Interviewer: The target is UPF0122 protein GCWU0000282_000305 from Lachnospiraceae: MEKKADILDERLRISELFDYYGVLLKEGQSKLLEAYILEDLSLSEIAETEGISRQGVHDNLKRSIKQLEEFDNKLGLIKKSEEISQIADMIGKTISTCKDESLKENVLIDLVKLENIF

The starting design is a nanobody, numbered sequentially along its chain: EVQLVESGGGLVQPGGSLRLSCAASGRTFSIKVMGWYRQAPGKGRELVAGITRGSGFTGYADSVKGRFTISRDNAKNTLYLQMNSLRPEDTAVYYCAFKKRYGGSLSPEDFDYWGQGTLVTVSS

In silico complex, binder last:
Amino acid sequence: MEKKADILDERLRISELFDYYGVLLKEGQSKLLEAYILEDLSLSEIAETEGISRQGVHDNLKRSIKQLEEFDNKLGLIKKSEEISQIADMIGKTISTCKDESLKENVLIDLVKLENIF
Amino acid sequence: EVQLVESGGGLVQPGGSLRLSCAASGRTFSIKVMGWYRQAPGKGRELVAGITRGSGFTGYADSVKGRFTISRDNAKNTLYLQMNSLRPEDTAVYYCAFKKRYGGSLSPEDFDYWGQGTLVTVSS
Repeated sequence: MEKKADILDERLRISELFDYYGVLLKEGQSKLLEAYILEDLSLSEIAETEGISRQGVHDNLKRSIKQLEEFDNKLGLIKKSEEISQIADMIGKTISTCKDESLKENVLIDLVKLENIF
Repeated sequence: EVQLVESGGGLVQPGGSLRLSCAASGRTFSIKVMGWYRQAPGKGRELVAGITRGSGFTGYADSVKGRFTISRDNAKNTLYLQMNSLRPEDTAVYYCAFKKRYGGSLSPEDFDYWGQGTLVTVSS
């Protein structure tokens, strides 16, 4: 039960890395990762579907996840996205007391655009 | 500044179905992860299902997998939980929850916004 919860949290963590950096992986790596995180398939199920050994799936996923982690170590997009979101929240709070409703609306629209860049 | 309101709870017989909705208002575009949680009397709040806004990730507690389906409509800012083959042990107050970050876990402590809950009772 605790082991299953740990697996869900790990899949969630990998899904974030995949959202930012999945396009940088080779097609074969992306396919196995998608099966693991989005289709919730076991290593044995993936191995059967792809016609390779369970160990081969495990090694491929491990390499792919390590590459995603290395991309983020170098580019830092996850942290930058969090920092932008925090600043957007602060601006939103600051403008919330503004009496000019048109200005408030325009700033809030722009904050949404900013948050969606990443 | 995100407000969440659940609906769709009620009394249902074992084997029946319910569909829960969670309407979100406010600044919802920054939300990355959404989930359904439940709390039976005298118990802690437990994960039912989680879903991400962008990646297509879904996750289910073992006790509901195959019976419940989480889904979302980003245009309507609404989260859904389709509950089929309901059992008496599914009786609980169901909460929707949203958070701004993928990071951390699906633990209730990591969520930023919570609804007030909707009661589901499964009984003859």

How does it sit?

Designer: Every structure and outcome here is a computational prediction, with no assay behind it. The site is mostly helical. CDR1's Phe29 rests on target Val112, while binder Arg27 and Lys100 form salt bridges with target Asp89. CDR2's Phe57 lies against target Arg11 and Leu12. From CDR3, Tyr102 and Leu106 also cover that leucine, and Arg101 pairs with target Glu82.

Interviewer: What does Gly59Ile do in CDR2?

Designer: Predicted binding is much weaker. The glycine grazes target Leu8 and Arg11, and with isoleucine no reliable pose emerges. A branched side chain may not fit there.

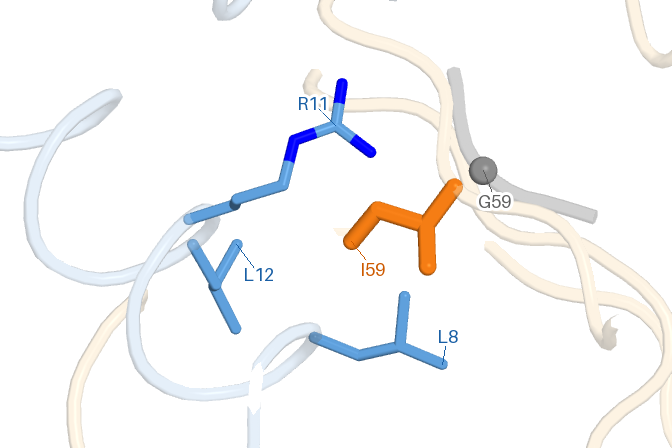
Gly59Ile near target Leu8, Arg11 and Leu12, with the old residue gray, the new one orange and the target's residues blue. Here and below, any dashes link polar atoms that lie close in one sampled model; the discussion ignores those that don't recur across predictions.

Interviewer: And Lys32Leu, Gly56Phe and Ser105Glu together?

Designer: That variant falls far behind in the prediction. The original residues, one in each CDR, only brush the target, at Phe118, Leu38 and Asp9/Leu12 respectively. Afterwards the binder has no dependable placement. Crowding or repulsion from target Asp9 could contribute, but no single edit can be blamed.

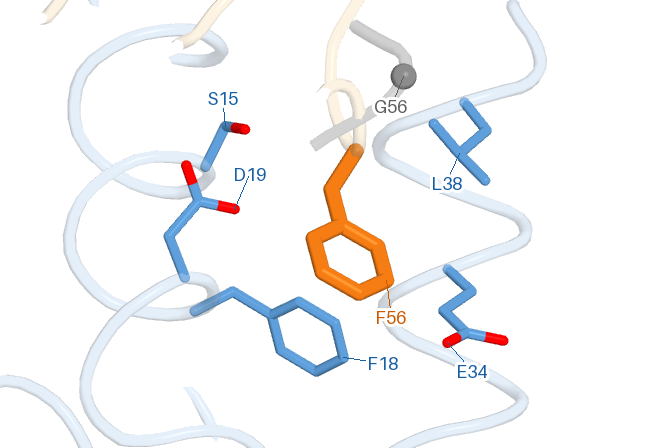
Gly56Phe with target Ser15, Phe18, Asp19, Glu34 and Leu38.

Interviewer: What about Gly103Tyr, Ser105Lys and Leu106Arg, all in CDR3?

Designer: The calculation strongly disfavors them. Gly103 and Ser105 make only glancing contact, but Leu106 packs against target Leu12 and hydrogen-bonds to Asp9 through its backbone. The variant has no convincing pose, so adding positive charge near an acidic surface is apparently not enough.

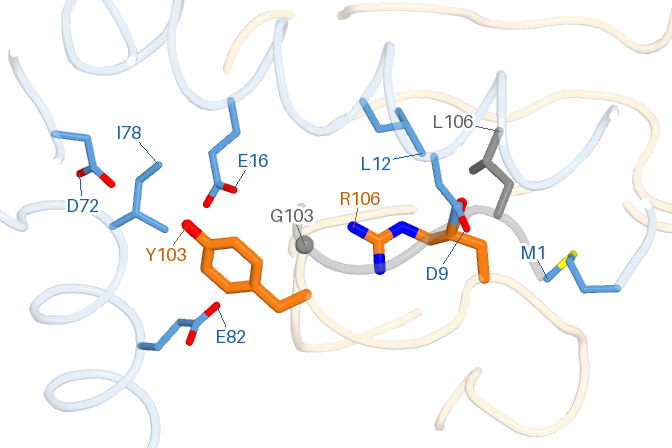
Leu106Arg and Gly103Tyr, with target residues including Asp9, Leu12, Glu16 and Glu82.

Interviewer: And Leu106Trp alone?

Designer: Predicted binding is stronger, and this becomes the working design. Tryptophan keeps the leucine's contacts, extends the packing to target Leu8 and Asp9, and hydrogen-bonds to the backbone of Leu8. Its broad ring, which carries an NH donor, seems suited to this stretch of helix. Elsewhere, binder Ser55 gains a backbone hydrogen bond to target Asp19, while Phe57 leaves target Leu12.

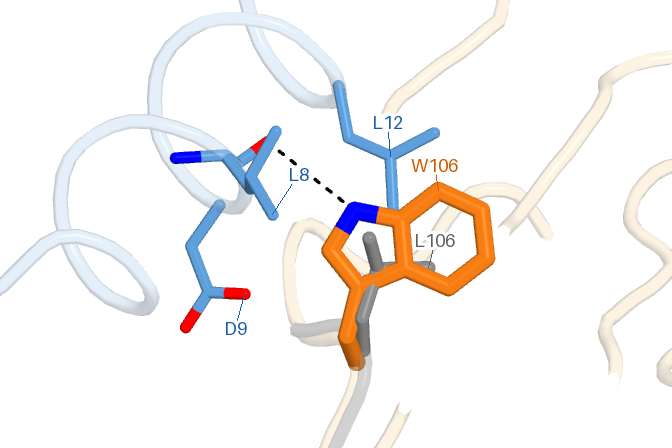
Leu106Trp beside target Leu8, Asp9 and Leu12.

Interviewer: How does Ser30Thr fare in CDR1?

Designer: The prediction is essentially unchanged. Serine skims target Glu115, and threonine skims both that and Asp89. The extra methyl group adds no firm contact, and the working design keeps serine.

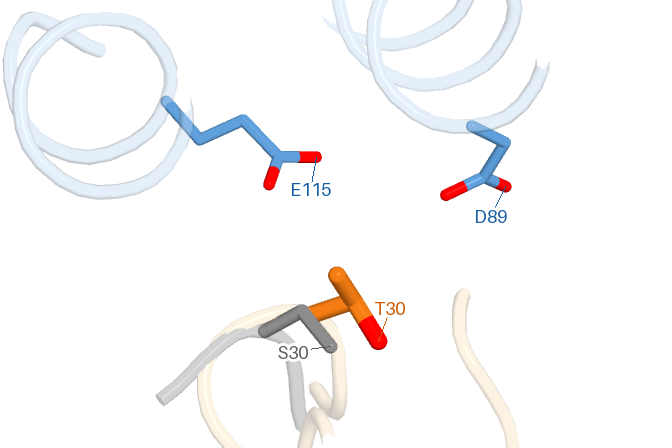
Ser30Thr near target Asp89 and Glu115.

Interviewer: What happens with Gly103Asp?

Designer: The modelled interface deteriorates sharply. Glycine sits lightly against target Glu16, whereas aspartate makes no lasting contact, although binder Ser55 gains a hydrogen bond to target Asp19. Charge repulsion or loss of glycine's backbone freedom could explain it.

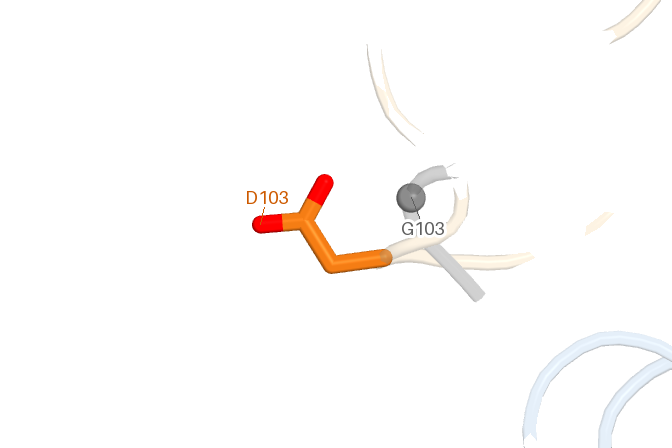
Gly103Asp, with no target residue close enough to be drawn.

Interviewer: Take Thr58Ala, Tyr102Phe and Trp106Leu.

Designer: This variant comes out behind in the prediction. Alanine preserves the backbone hydrogen bond to target Arg11. Phenylalanine, lacking tyrosine's hydroxyl, loses the hydrogen bond to target Asp19, along with the packing on Ser15. Leucine gives up tryptophan's hold on target Leu8. That reversal probably contributes, since the opposite edit helps on its own.

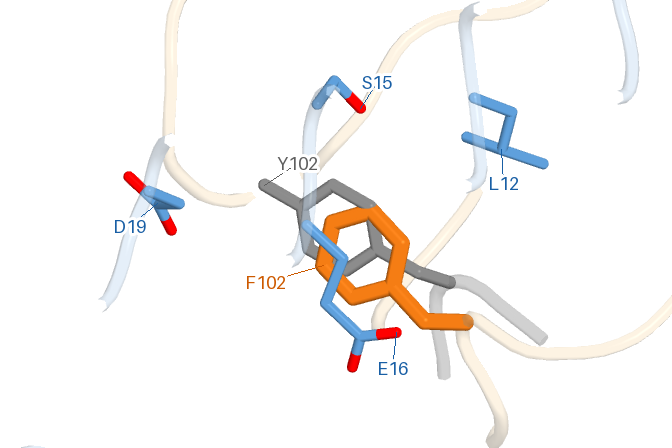
Tyr102Phe with target Leu12, Ser15, Glu16 and Asp19.

Interviewer: And Phe29Glu, Ser55Met and Phe57Trp?

Designer: The calculation puts them about level with the working design, which stays. Glutamate still rests on target Val112. Methionine trades serine's backbone bond to target Asp19 for packing on Phe18 and Leu38. Tryptophan keeps target Arg11, leaves Ser15, reaches Leu8, Ile37 and Leu38, and hydrogen-bonds to the Ile37 backbone. Binder Lys100 also pairs with target Glu115. The contacts don't explain why this brings no gain.

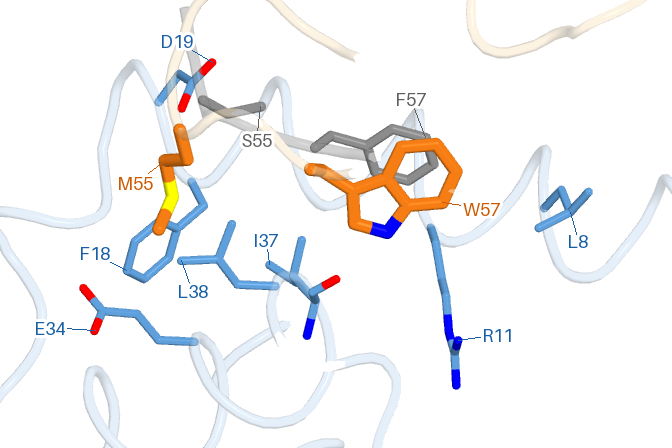
Phe57Trp and Ser55Met, with target residues including Arg11, Phe18, Ile37 and Leu38.

Interviewer: What comes of Lys32Met, Thr58Gln and Trp106Asp?

Designer: They are predicted to weaken binding greatly. The pose shifts, and none of the new residues stays in touch with the target. Gone are the lysine's slight contact with target Glu115, the backbone bond to Arg11 and all of tryptophan's interactions. Aspartate looks poorly matched to target leucines flanking the acidic Asp9, though its share is not isolated.

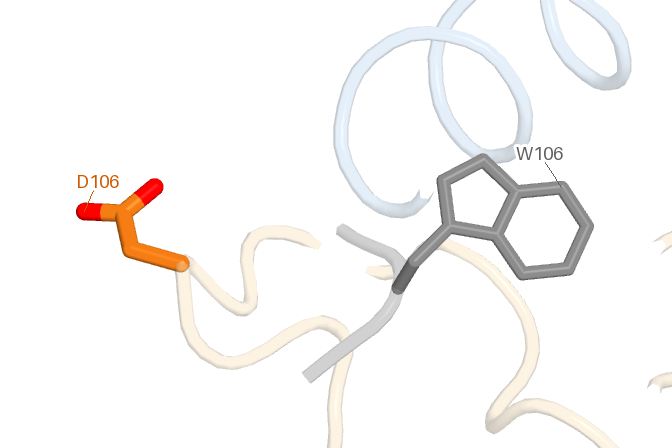
Trp106Asp, with the old binder laid onto the new pose and no target residue close enough to be drawn.

Interviewer: How about Ser30Thr with Arg101Asn and Ser105Gly?

Designer: The modelled interface improves, and all three enter the working design. Thr30 now packs against target Asp89. Asn101 rests on target Glu82 as arginine did, and Gly105, like serine, just grazes Asp9 and Leu12. CDR1 engages more widely: Arg27 reaches target Gly92, Phe29 reaches Ala88, and Lys32 hydrogen-bonds to Ser81. Binder Ser55 loses its bond to target Asp19. Since Ser30Thr alone makes no difference, the gain presumably involves the CDR3 edits.

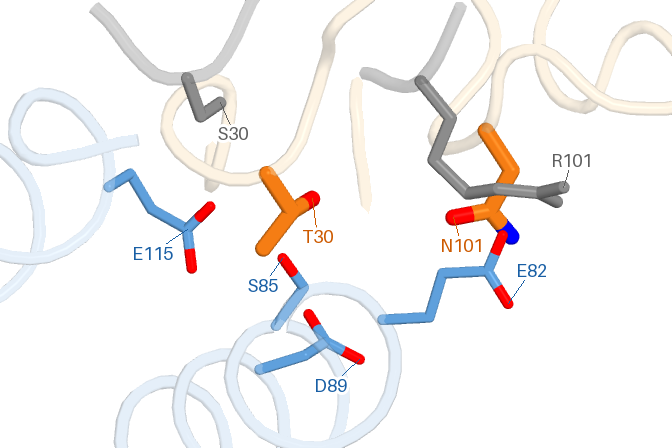
Ser30Thr and Arg101Asn with target Glu82, Ser85, Asp89 and Glu115.

Interviewer: What does Gly59Ser do?

Designer: Predicted binding is weaker. Serine still brushes target Leu8 but no longer Arg11. Nearby, binder Phe57 moves off target Arg11 and Leu12 onto Phe18, Asp19 and Leu38, suggesting that even a small side chain rearranges CDR2.

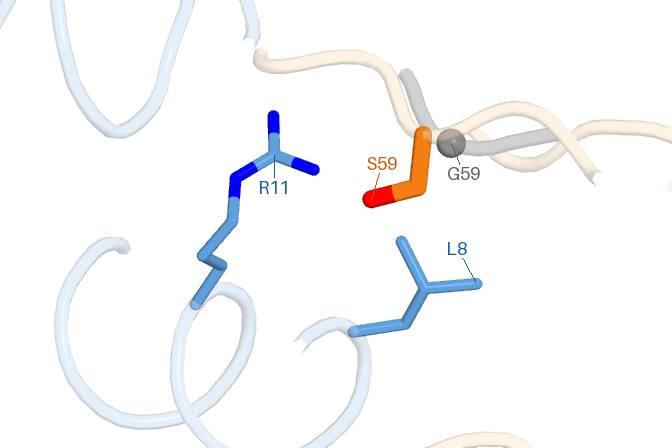
Gly59Ser near target Leu8 and Arg11.

Interviewer: And Gly59Pro?

Designer: Proline is disfavored by the calculation. It packs against target Leu8 more fully than glycine, but neighboring Thr58 loses its backbone bond to target Arg11, and CDR1 lets go of target Ala88 and Gly92. Taken with isoleucine and serine, this suggests the position needs glycine's small size or flexibility.

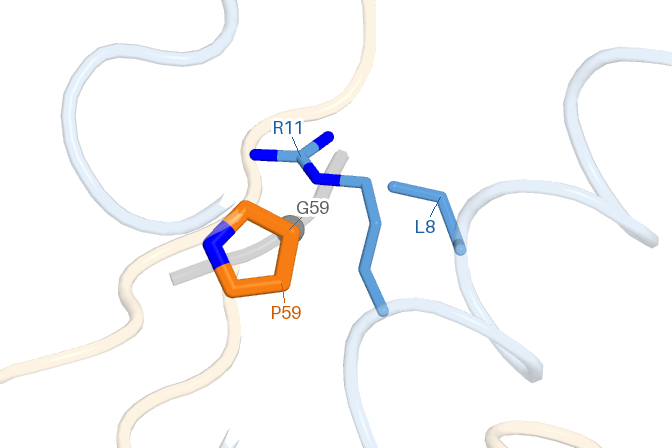
Gly59Pro beside target Leu8 and Arg11.

Interviewer: What about Arg53Lys, Gly54Asp and Gly56Ser in CDR2?

Designer: These come out ahead in the prediction and join the working design. Lysine loses arginine's hydrogen bond to target Asn116, aspartate makes faint contact with target Asp19, and serine skims Leu38 as glycine did. Those contacts don't explain the gain. It may be indirect, since binder Arg27 now packs against target Asp89, and Val33 against target Leu12.

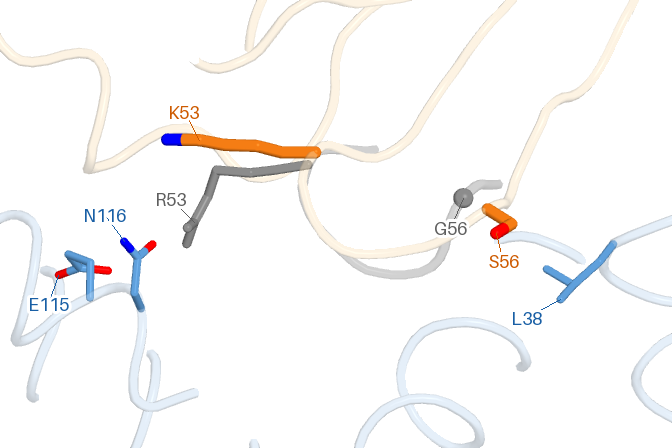
Arg53Lys and Gly56Ser with target Leu38, Glu115 and Asn116.

Interviewer: How do Phe29Ser, Phe57Leu and Tyr102Phe fare?

Designer: They are predicted to weaken binding, so none is kept. Phe29 spans target Ala88, Asp89, Leu111, Val112 and Glu115, while serine only packs on Val112 and hydrogen-bonds to Glu115. Leu57 no longer reaches target Ile37, and Phe102 packs as tyrosine did. Binder Arg27 leaves its packing site and pairs with target Glu115, and Lys53 bonds to target Asn116. The new polar contacts apparently don't repay the lost packing.

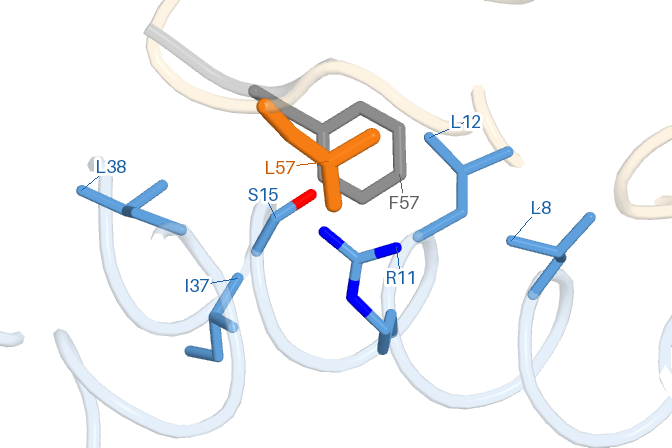
Phe57Leu with target Leu8, Arg11, Leu12, Ser15, Ile37 and Leu38.

Interviewer: And Phe57Leu and Tyr102Phe with Gly105Ser?

Designer: Predicted binding is far weaker. Both Leu57 and Phe102 lose target Leu12, and Leu57 also loses Ser15. Ser105 presses against target Asp9, which glycine only grazed, and binder Arg27 again stops packing on target Asp89, Gly92 and Lys93. Uncovering the leucine may be costly. Earlier working designs accommodate Ser105, so the combination probably matters.

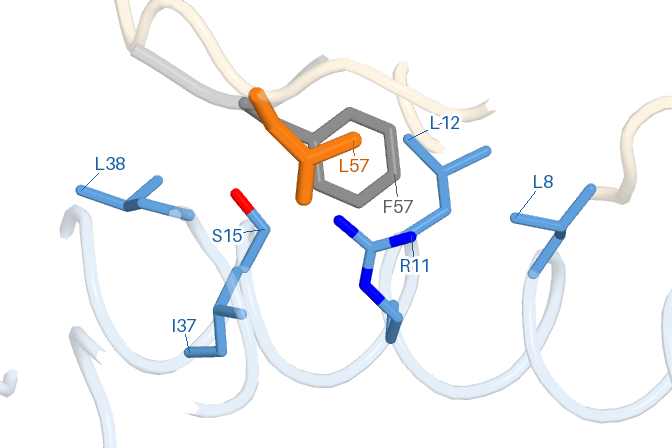
Phe57Leu in this variant, among target residues including Arg11, Leu12, Ser15 and Ile37.

Interviewer: Which design is best overall?

Designer: The one carrying Ser30Thr, Arg53Lys, Gly54Asp, Gly56Ser, Arg101Asn, Ser105Gly and Leu106Trp. Its modelled interface is confident, and its predicted binding is far stronger than the starting design's.

Its sequence is: EVQLVESGGGLVQPGGSLRLSCAASGRTFTIKVMGWYRQAPGKGRELVAGITKDSSFTGYADSVKGRFTISRDNAKNTLYLQMNSLRPEDTAVYYCAFKKNYGGGWSPEDFDYWGQGTLVTVSS

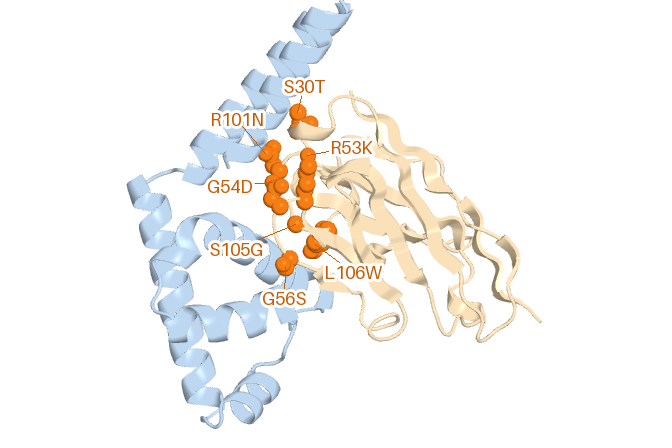
The final complex, with the target pale blue, the binder pale orange and side chains that differ from the start as orange spheres.

Interviewer: What does this target want from a binder?

Designer: The predictions favor aromatic cover around target Leu12, supplied by binder Phe57, Tyr102 and Trp106. The tryptophan has the clearest support, combining packing with a hydrogen bond to the backbone of target Leu8. The backbone at binder position 58 bonds to target Arg11.

On the other patch, binder Phe29 covers target Ala88, Leu111 and Val112, although one level variant tolerates glutamate there. Positive side chains at binder positions 27 and 100 pair with target Asp89, while position 101 can be neutral. In the framework, Asp62 and Lys65 pair with target Lys4 and Asp40 respectively.

The calculation favors keeping glycine at binder positions 59 and 103. It disfavors the variants with charged residues at 105 or 106, or with leucine at 57 alongside phenylalanine at 102, though those all involve several edits at once.